# Designing a nanobody against FliT

The target is the flagellar protein FliT from Natronospirillum. Its binding site is a mostly helical surface that mixes small and hydrophobic side chains with charged ones.

Target sequence: MALENQFDRIQALTAAMQEKIVSEPDRVPQIWEERQQILEDLLSESRLSALSTQDLNWLRDAVEQLQQEDQRFLDSLNASQKEIIAVLRKQQGDAKAINAYQKQQDS

Starting nanobody sequence: EVQLVESGGGLVQAGGSLRLSCAASGSISNIDTMGWYRQAPGKQRVVVASISDSGNTRYSNSVKGRFTISRDNAKNTVYLQMNSLKPEDTAVYYCWLLDYDLNVYWGQGTQVTVSS

Structure prediction before any mutation:
């Protein structure tokens, strides 16, 4: 599957999660898990090492945009909603996968 | 199998309006969220707007106040009303759909060109 198509799927799941935390929070863990699975596969060492420079630059920009959108989303949540997301992030390792990618690019 | 068919793209002068439509057909399970991406030449695809099955909408900052997303659940169709169009809105616009089983579908895209 092409890199852009995988990121389109991430974006669709992100949009759904951001709405469902308000309207139907019981669905959020399933949506979060699916999104994180795609992110972990995409940001794996084997996938990153196979990418061209152009694709790596594309991916860097896409991940940075995703992180900014997630931060704005988290800033908009009330305390109960923030706790739901914080628990999911600890359980699924979201920040760990993205942080590892960023360290590879910066270090 | 789900198919998404977009329509309504075209060439329009700055300040003008267009209305995009995207109809879903095929073996459709419960639809959760529908929306629009756009991709300008040489740029990444970016989310434009989305609308949930409960009617809640989200918009990117670049289009808030100018674009309106809506859906007709009876027709499984999503619409994007684009007003006050600017040359920077020029892009291929893609419709997308998320069902309750977390399958994602997208269309082939429709070109929108806004001339100055």

Every structure and binding effect described here is computed, not measured. Numbering is sequential along each chain and follows no antibody scheme. Each design is compared with the parent sequence, meaning the best one so far.

## The CDR2 and CDR3 loops

Q: Is predicted binding stronger or weaker with S52D, D53N, D101S and L102F?

A: Much weaker. In the parent sequence, Ser52 hydrogen-bonds to target Glu19, Asp53 forms a salt bridge with target Lys20, and Asp101 has no stable partner. Binder Leu102 nestles against target Leu13, Gln30, Ile31 and Glu34. The design cannot be placed reliably on FliT, and no single substitution can be blamed.

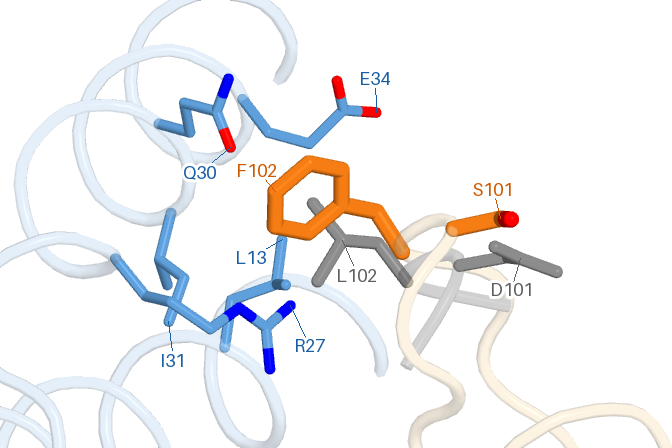
L102F and D101S near target Leu13, Arg27, Gln30, Ile31 and Glu34, with old side chains gray, new ones orange and target residues blue. These views use one predicted model apiece and draw its polar contacts as dashes; the text follows the consensus of the predictions, so the two can differ.

Q: Would a design with S52D, R58I, W96F and L102A outcompete the parent sequence?

A: No, it is predicted to lose badly. Binder Arg58 originally hydrogen-bonds to target Gln18, while binder Trp96 covers target Ala12 and Ala15. Shrinking the side chains at 96 and 102 could leave hydrophobic gaps, but there is no dependable structure to check.

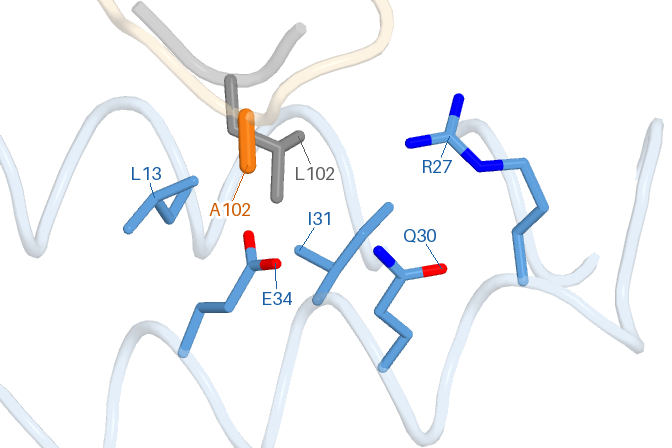
L102A near target Leu13, Arg27, Gln30, Ile31 and Glu34.

Q: If we swap in R58H alone, does the binder hold on any differently?

A: Yes, its predicted hold weakens, and its placement becomes uncertain. Histidine is shorter than arginine and may be unable to reproduce the packing and hydrogen bond with target Gln18.

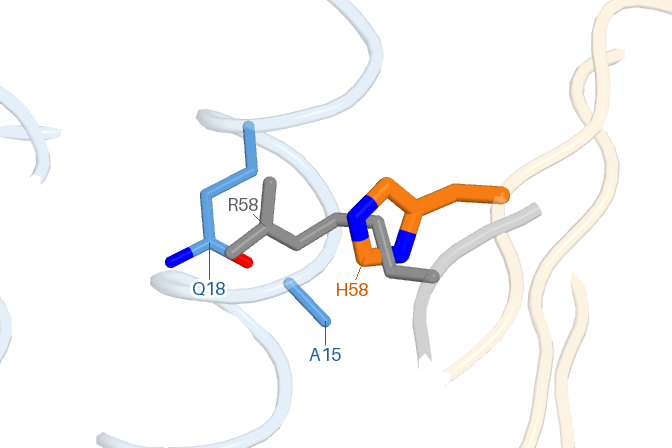
R58H beside target Ala15 and Gln18.

Q: Compared with the parent sequence, do D53F, R58W, L98S and L102M improve binding?

A: No, predicted binding declines sharply, with no clear bound arrangement. The design removes the charge that pairs with target Lys20 and replaces binder Leu98, which rests on target Leu13, with a small polar residue. Either loss could matter, as could the other substitutions.

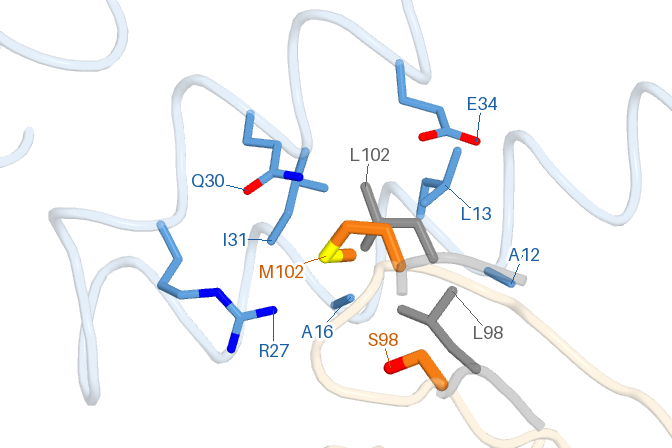
L102M and L98S among target residues including Leu13, Gln30, Ile31 and Glu34.

Q: Does N56K make a better, worse or equivalent binder?

A: A far worse one, by prediction. Binder Asn56 lies against target Glu19 and hydrogen-bonds to it. Lysine might seem a natural partner for glutamate, yet no convincing complex emerges. Its long side chain may fit poorly where a compact one sits.

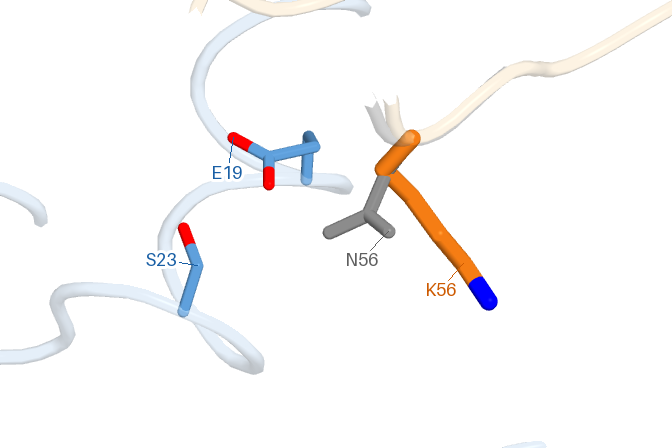
N56K laid onto the parent sequence's pose, near target Glu19 and Ser23.

Q: Should I prioritize a design with T33I, N56H, R58K and L102V?

A: No, expected binding falls steeply. Binder Thr33 only grazes target Ala16, but the other substitutions alter established contacts with target Glu19, Gln18 and the patch around Ile31. Without a trustworthy pose, the cause stays open.

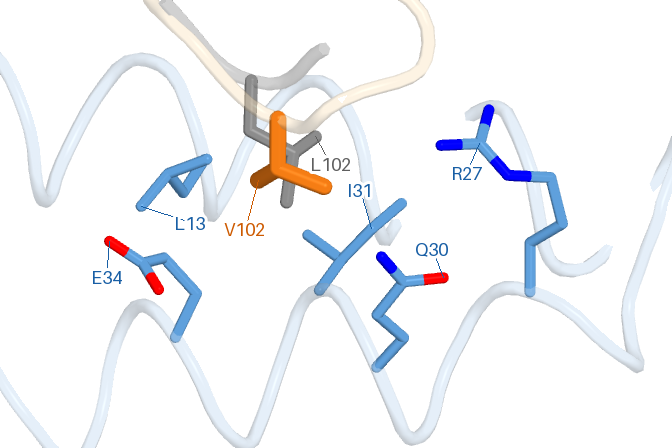
L102V near target Leu13, Arg27, Gln30, Ile31 and Glu34.

## Around target Glu19 and Arg27

Q: Is predicted binding stronger or weaker with S54A?

A: Neither; it is about equal. Binder Ser54 hydrogen-bonds to target Glu19, whereas alanine makes no lasting contact. That bond seems dispensable, perhaps because binder Ser52 and Asn56 also engage the glutamate. The parent sequence is retained.

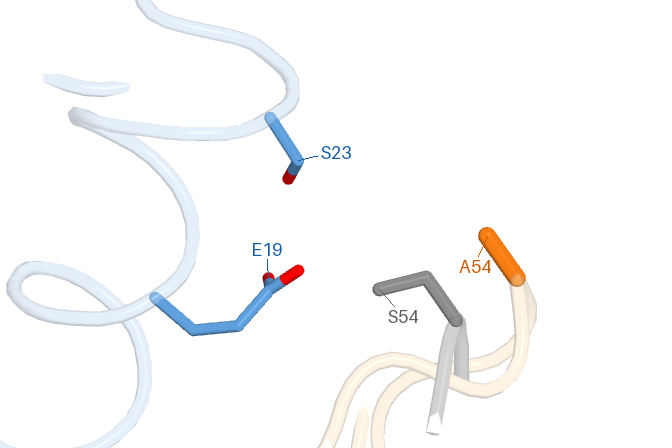
S54A beside target Glu19 and Ser23.

Q: Would a design with S54D, L98N, Y100R and N103W outcompete the parent sequence?

A: No, it is predicted to fall far behind. Its placement is unresolved, but the original contacts suggest two possible repulsions: binder Asp54 with target Glu19, and binder Arg100 with target Arg27. Binder Asn98 also offers less hydrophobic surface to target Leu13.

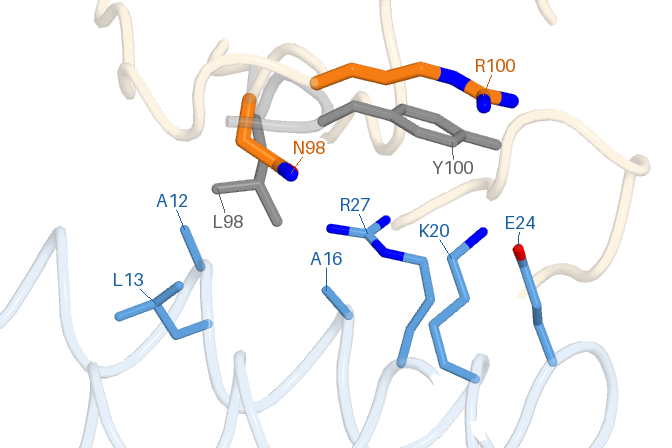
Y100R and L98N laid onto the parent sequence's pose, near target residues including Leu13 and Arg27.

Q: If we swap in Y100F, does the binder's hold change?

A: Yes, it is predicted to loosen, and no reliable pose results. Binder Tyr100 leans on target Arg27 and hydrogen-bonds to it through the backbone. Phenylalanine could in principle do both, so these contacts do not explain why losing the hydroxyl hurts.

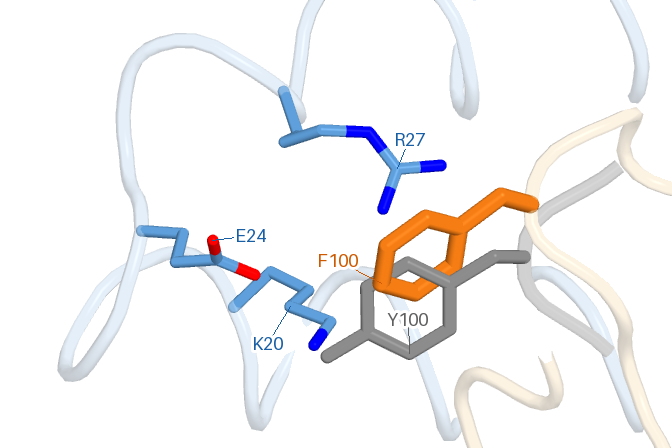
Y100F near target Lys20, Glu24 and Arg27.

Q: Compared with the parent sequence, do S54Y, N56V, Y100H and V104Y improve binding?

A: Yes, predicted binding improves, and this design becomes the parent sequence. Binder Tyr54 gives up the hydrogen bond to target Glu19 and lies against target Ser23 and Glu24. Binder Val56 keeps only the packing on target Glu19, while His100 preserves the contacts with target Arg27. Binder Tyr104 covers target Arg9 and Ala12, as valine does, and also reaches Asp8.

Elsewhere, binder Arg45 gains a hydrogen bond to target Asn5, while binder Arg45, Trp96 and Trp106 lose some packing. The broad new rings may outweigh these losses, though no substitution can be credited alone.

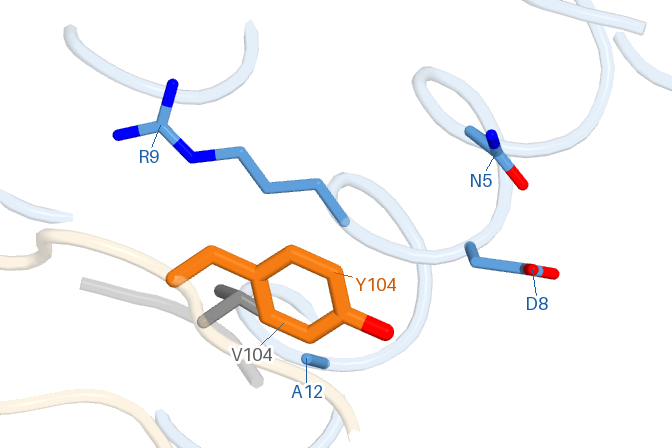
V104Y beside target Asn5, Asp8, Arg9 and Ala12.

Q: Does S52D alone make a better, worse or equivalent binder?

A: A better one, by prediction, and it is carried forward. Serine's partner is target Glu19. Binder Asp52 still rests on that residue and bonds to it through the backbone, while adding a salt bridge to target Lys20 and a hydrogen bond to target Ser23. Binder Ser50 and Ile51 gain hydrogen bonds to target Glu19, and Thr33 settles against target Ala16.

These gains apparently outweigh having two negative charges close together. The earlier losses with S52D, in other combinations, are thus a poor guide to its effect here.

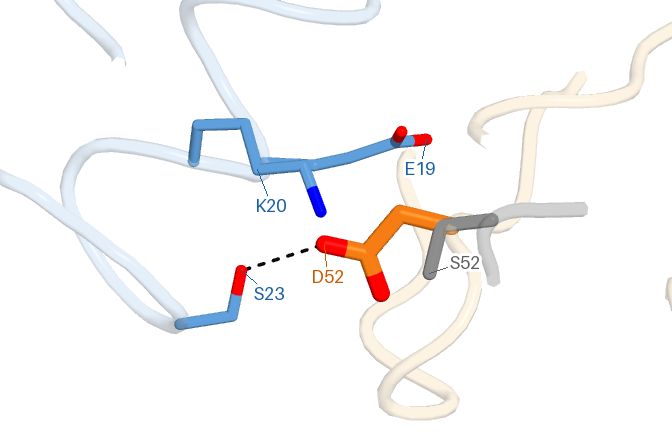
S52D beside target Glu19, Lys20 and Ser23.

## From target Asp8 to Glu24

Q: Should I prioritize a design with T33S, Y54S, R58A and Y104V?

A: No, expected binding drops greatly. Binder Ser54 and Ala58 merely brush target Ser23 and Gln18, respectively, and Val104 keeps target Ala12 but loses Asp8 and Arg9. Binder Ser33 trades packing on target Ala16 for a hydrogen bond to Glu19, and binder Trp106 picks up target Asp8 and Arg9. This seems too little to offset shrinking four side chains.

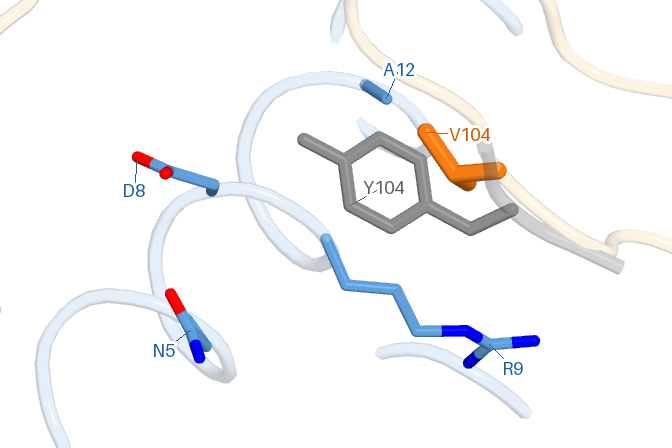
Y104V beside target Asn5, Asp8, Arg9 and Ala12.

Q: Is predicted binding stronger or weaker with I51N, D52N, L98W and H100V?

A: Much weaker, with no well-defined complex. Neutral Asn52 in the binder cannot keep the salt bridge to target Lys20, and tryptophan may crowd the spot where binder Leu98 meets target Ala12 and Leu13. Neither effect is isolated.

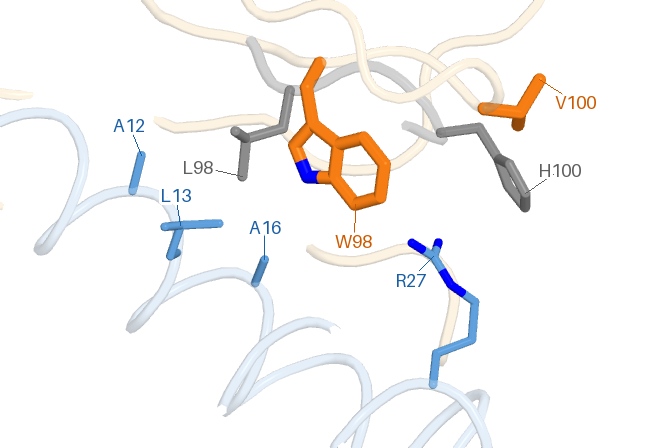
L98W and H100V laid onto the parent sequence's pose, near target Ala12, Leu13, Ala16 and Arg27.

Q: Would the Y104W design outcompete the parent sequence?

A: Plausibly not; the predictions look evenly matched. Both rings cover target Asp8 and Arg9, with tryptophan exchanging target Ala12 for Asn5. Either large aromatic seems to serve, and binder Tyr104 stays.

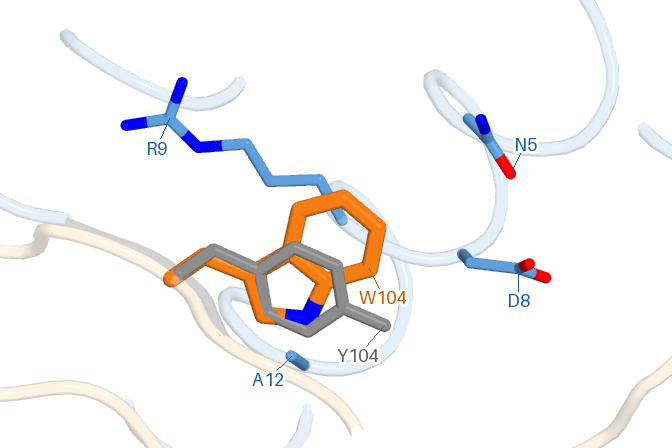
Y104W beside target Asn5, Asp8, Arg9 and Ala12.

Q: If we swap in D32Y, S50R, Y54D and R58Y, does the binder hold on differently?

A: Yes, its predicted hold is far poorer. Replacing binder Asp32 removes salt bridges to target Lys20 and Arg27, and arginine may be too large where binder Ser50 bonds to target Glu19. These remain guesses, since the design finds no credible position on FliT.

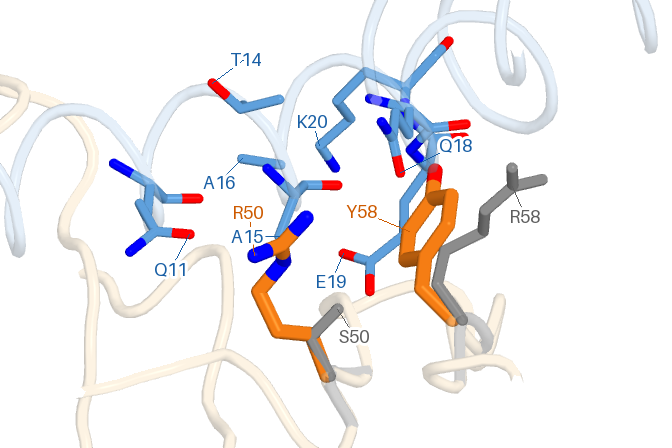
R58Y and S50R laid onto the parent sequence's pose, near target residues including Ala15, Gln18 and Glu19.

Q: Compared with the parent sequence, do I51V, R58L, L98E and L102I improve binding?

A: No, computed binding declines severely, and the new contacts are uncertain. Binder Glu98 would bring a charge against nonpolar target Ala12 and Leu13, while Leu58 lacks arginine's polar tip for target Gln18 and Glu19. The two milder substitutions cannot be judged separately.

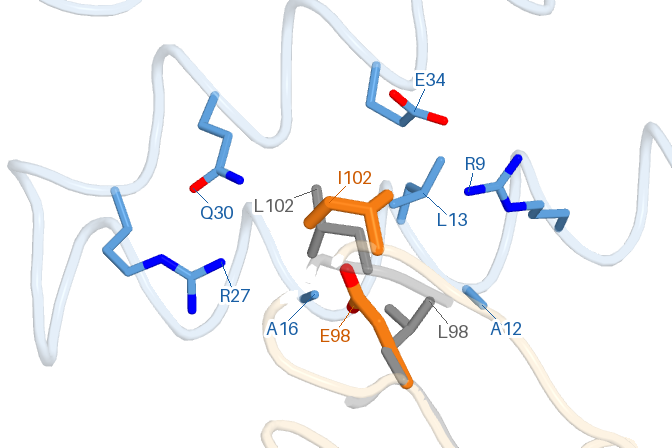
L102I and L98E laid onto the parent sequence's pose, near target residues including Ala12, Leu13, Gln30 and Glu34.

Q: Does Y54D alone make a better, worse or equivalent binder?

A: A worse one, by prediction. Binder Asp54 still touches target Ser23, but tyrosine's packing against target Glu24 gives way to neighboring negative charges. Repulsion and lost surface probably explain the decline, even though binder Arg58 gains contact with target Ala15 and a salt bridge to target Glu69.

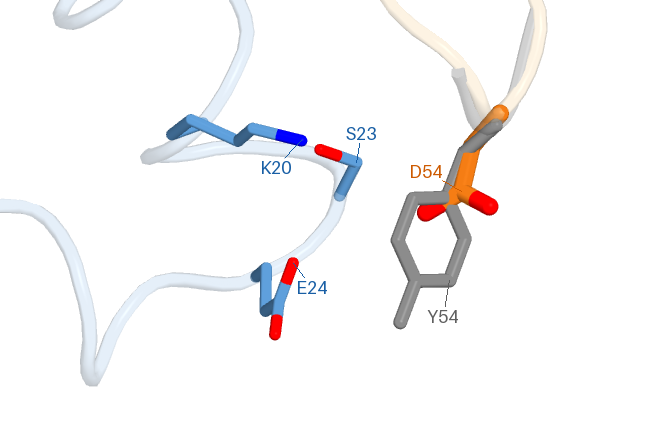
Y54D near target Lys20, Ser23 and Glu24.

## The whole interface

The best design carries S52D, S54Y, N56V, Y100H and V104Y. It is predicted to bind far better than the starting nanobody, with moderate confidence in its modelled interface.

Final sequence: EVQLVESGGGLVQAGGSLRLSCAASGSISNIDTMGWYRQAPGKQRVVVASIDDYGVTRYSNSVKGRFTISRDNAKNTVYLQMNSLKPEDTAVYYCWLLDHDLNYYWGQGTQVTVSS

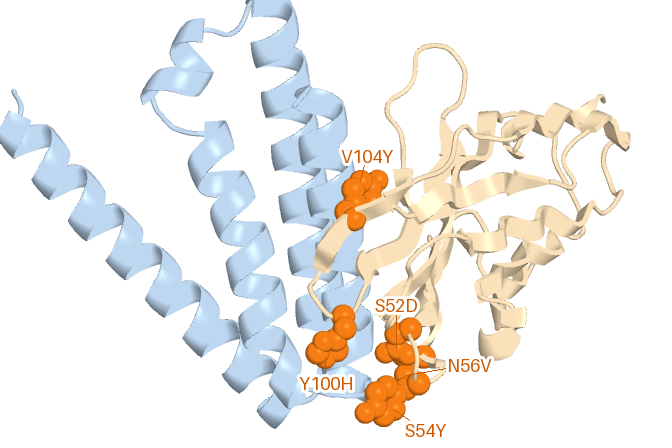
The final complex, with the target pale blue, the binder pale orange and side chains that differ from the start as orange spheres.

Around target Glu19 and Lys20, the predictions favor aspartate at binder position 52, the only substitution to help when made alone. It shares target Lys20 with binder Asp32 and Asp53. They also favor tyrosine at binder position 54, a compact residue such as valine at 56, and arginine at 58 reaching target Gln18.

In CDR3, the favored design keeps hydrophobic Trp96, Leu98 and Leu102 over target Ala12, Leu13, Ala15 and Ile31, although these binder positions are only varied in combinations. It has a ring with a polar group at 100, facing target Arg27, and a large aromatic at 104, over target Asp8 and Arg9. Binder framework residues Tyr37, Gln44, Arg45 and Val47 also contact FliT but are untested.

The predictions argue against lysine at binder position 56, histidine at 58, phenylalanine at 100 and aspartate at 54. They favor judging a charge by all its neighbors: an acid can sit near a target glutamate when it also gains a salt bridge and a hydrogen bond.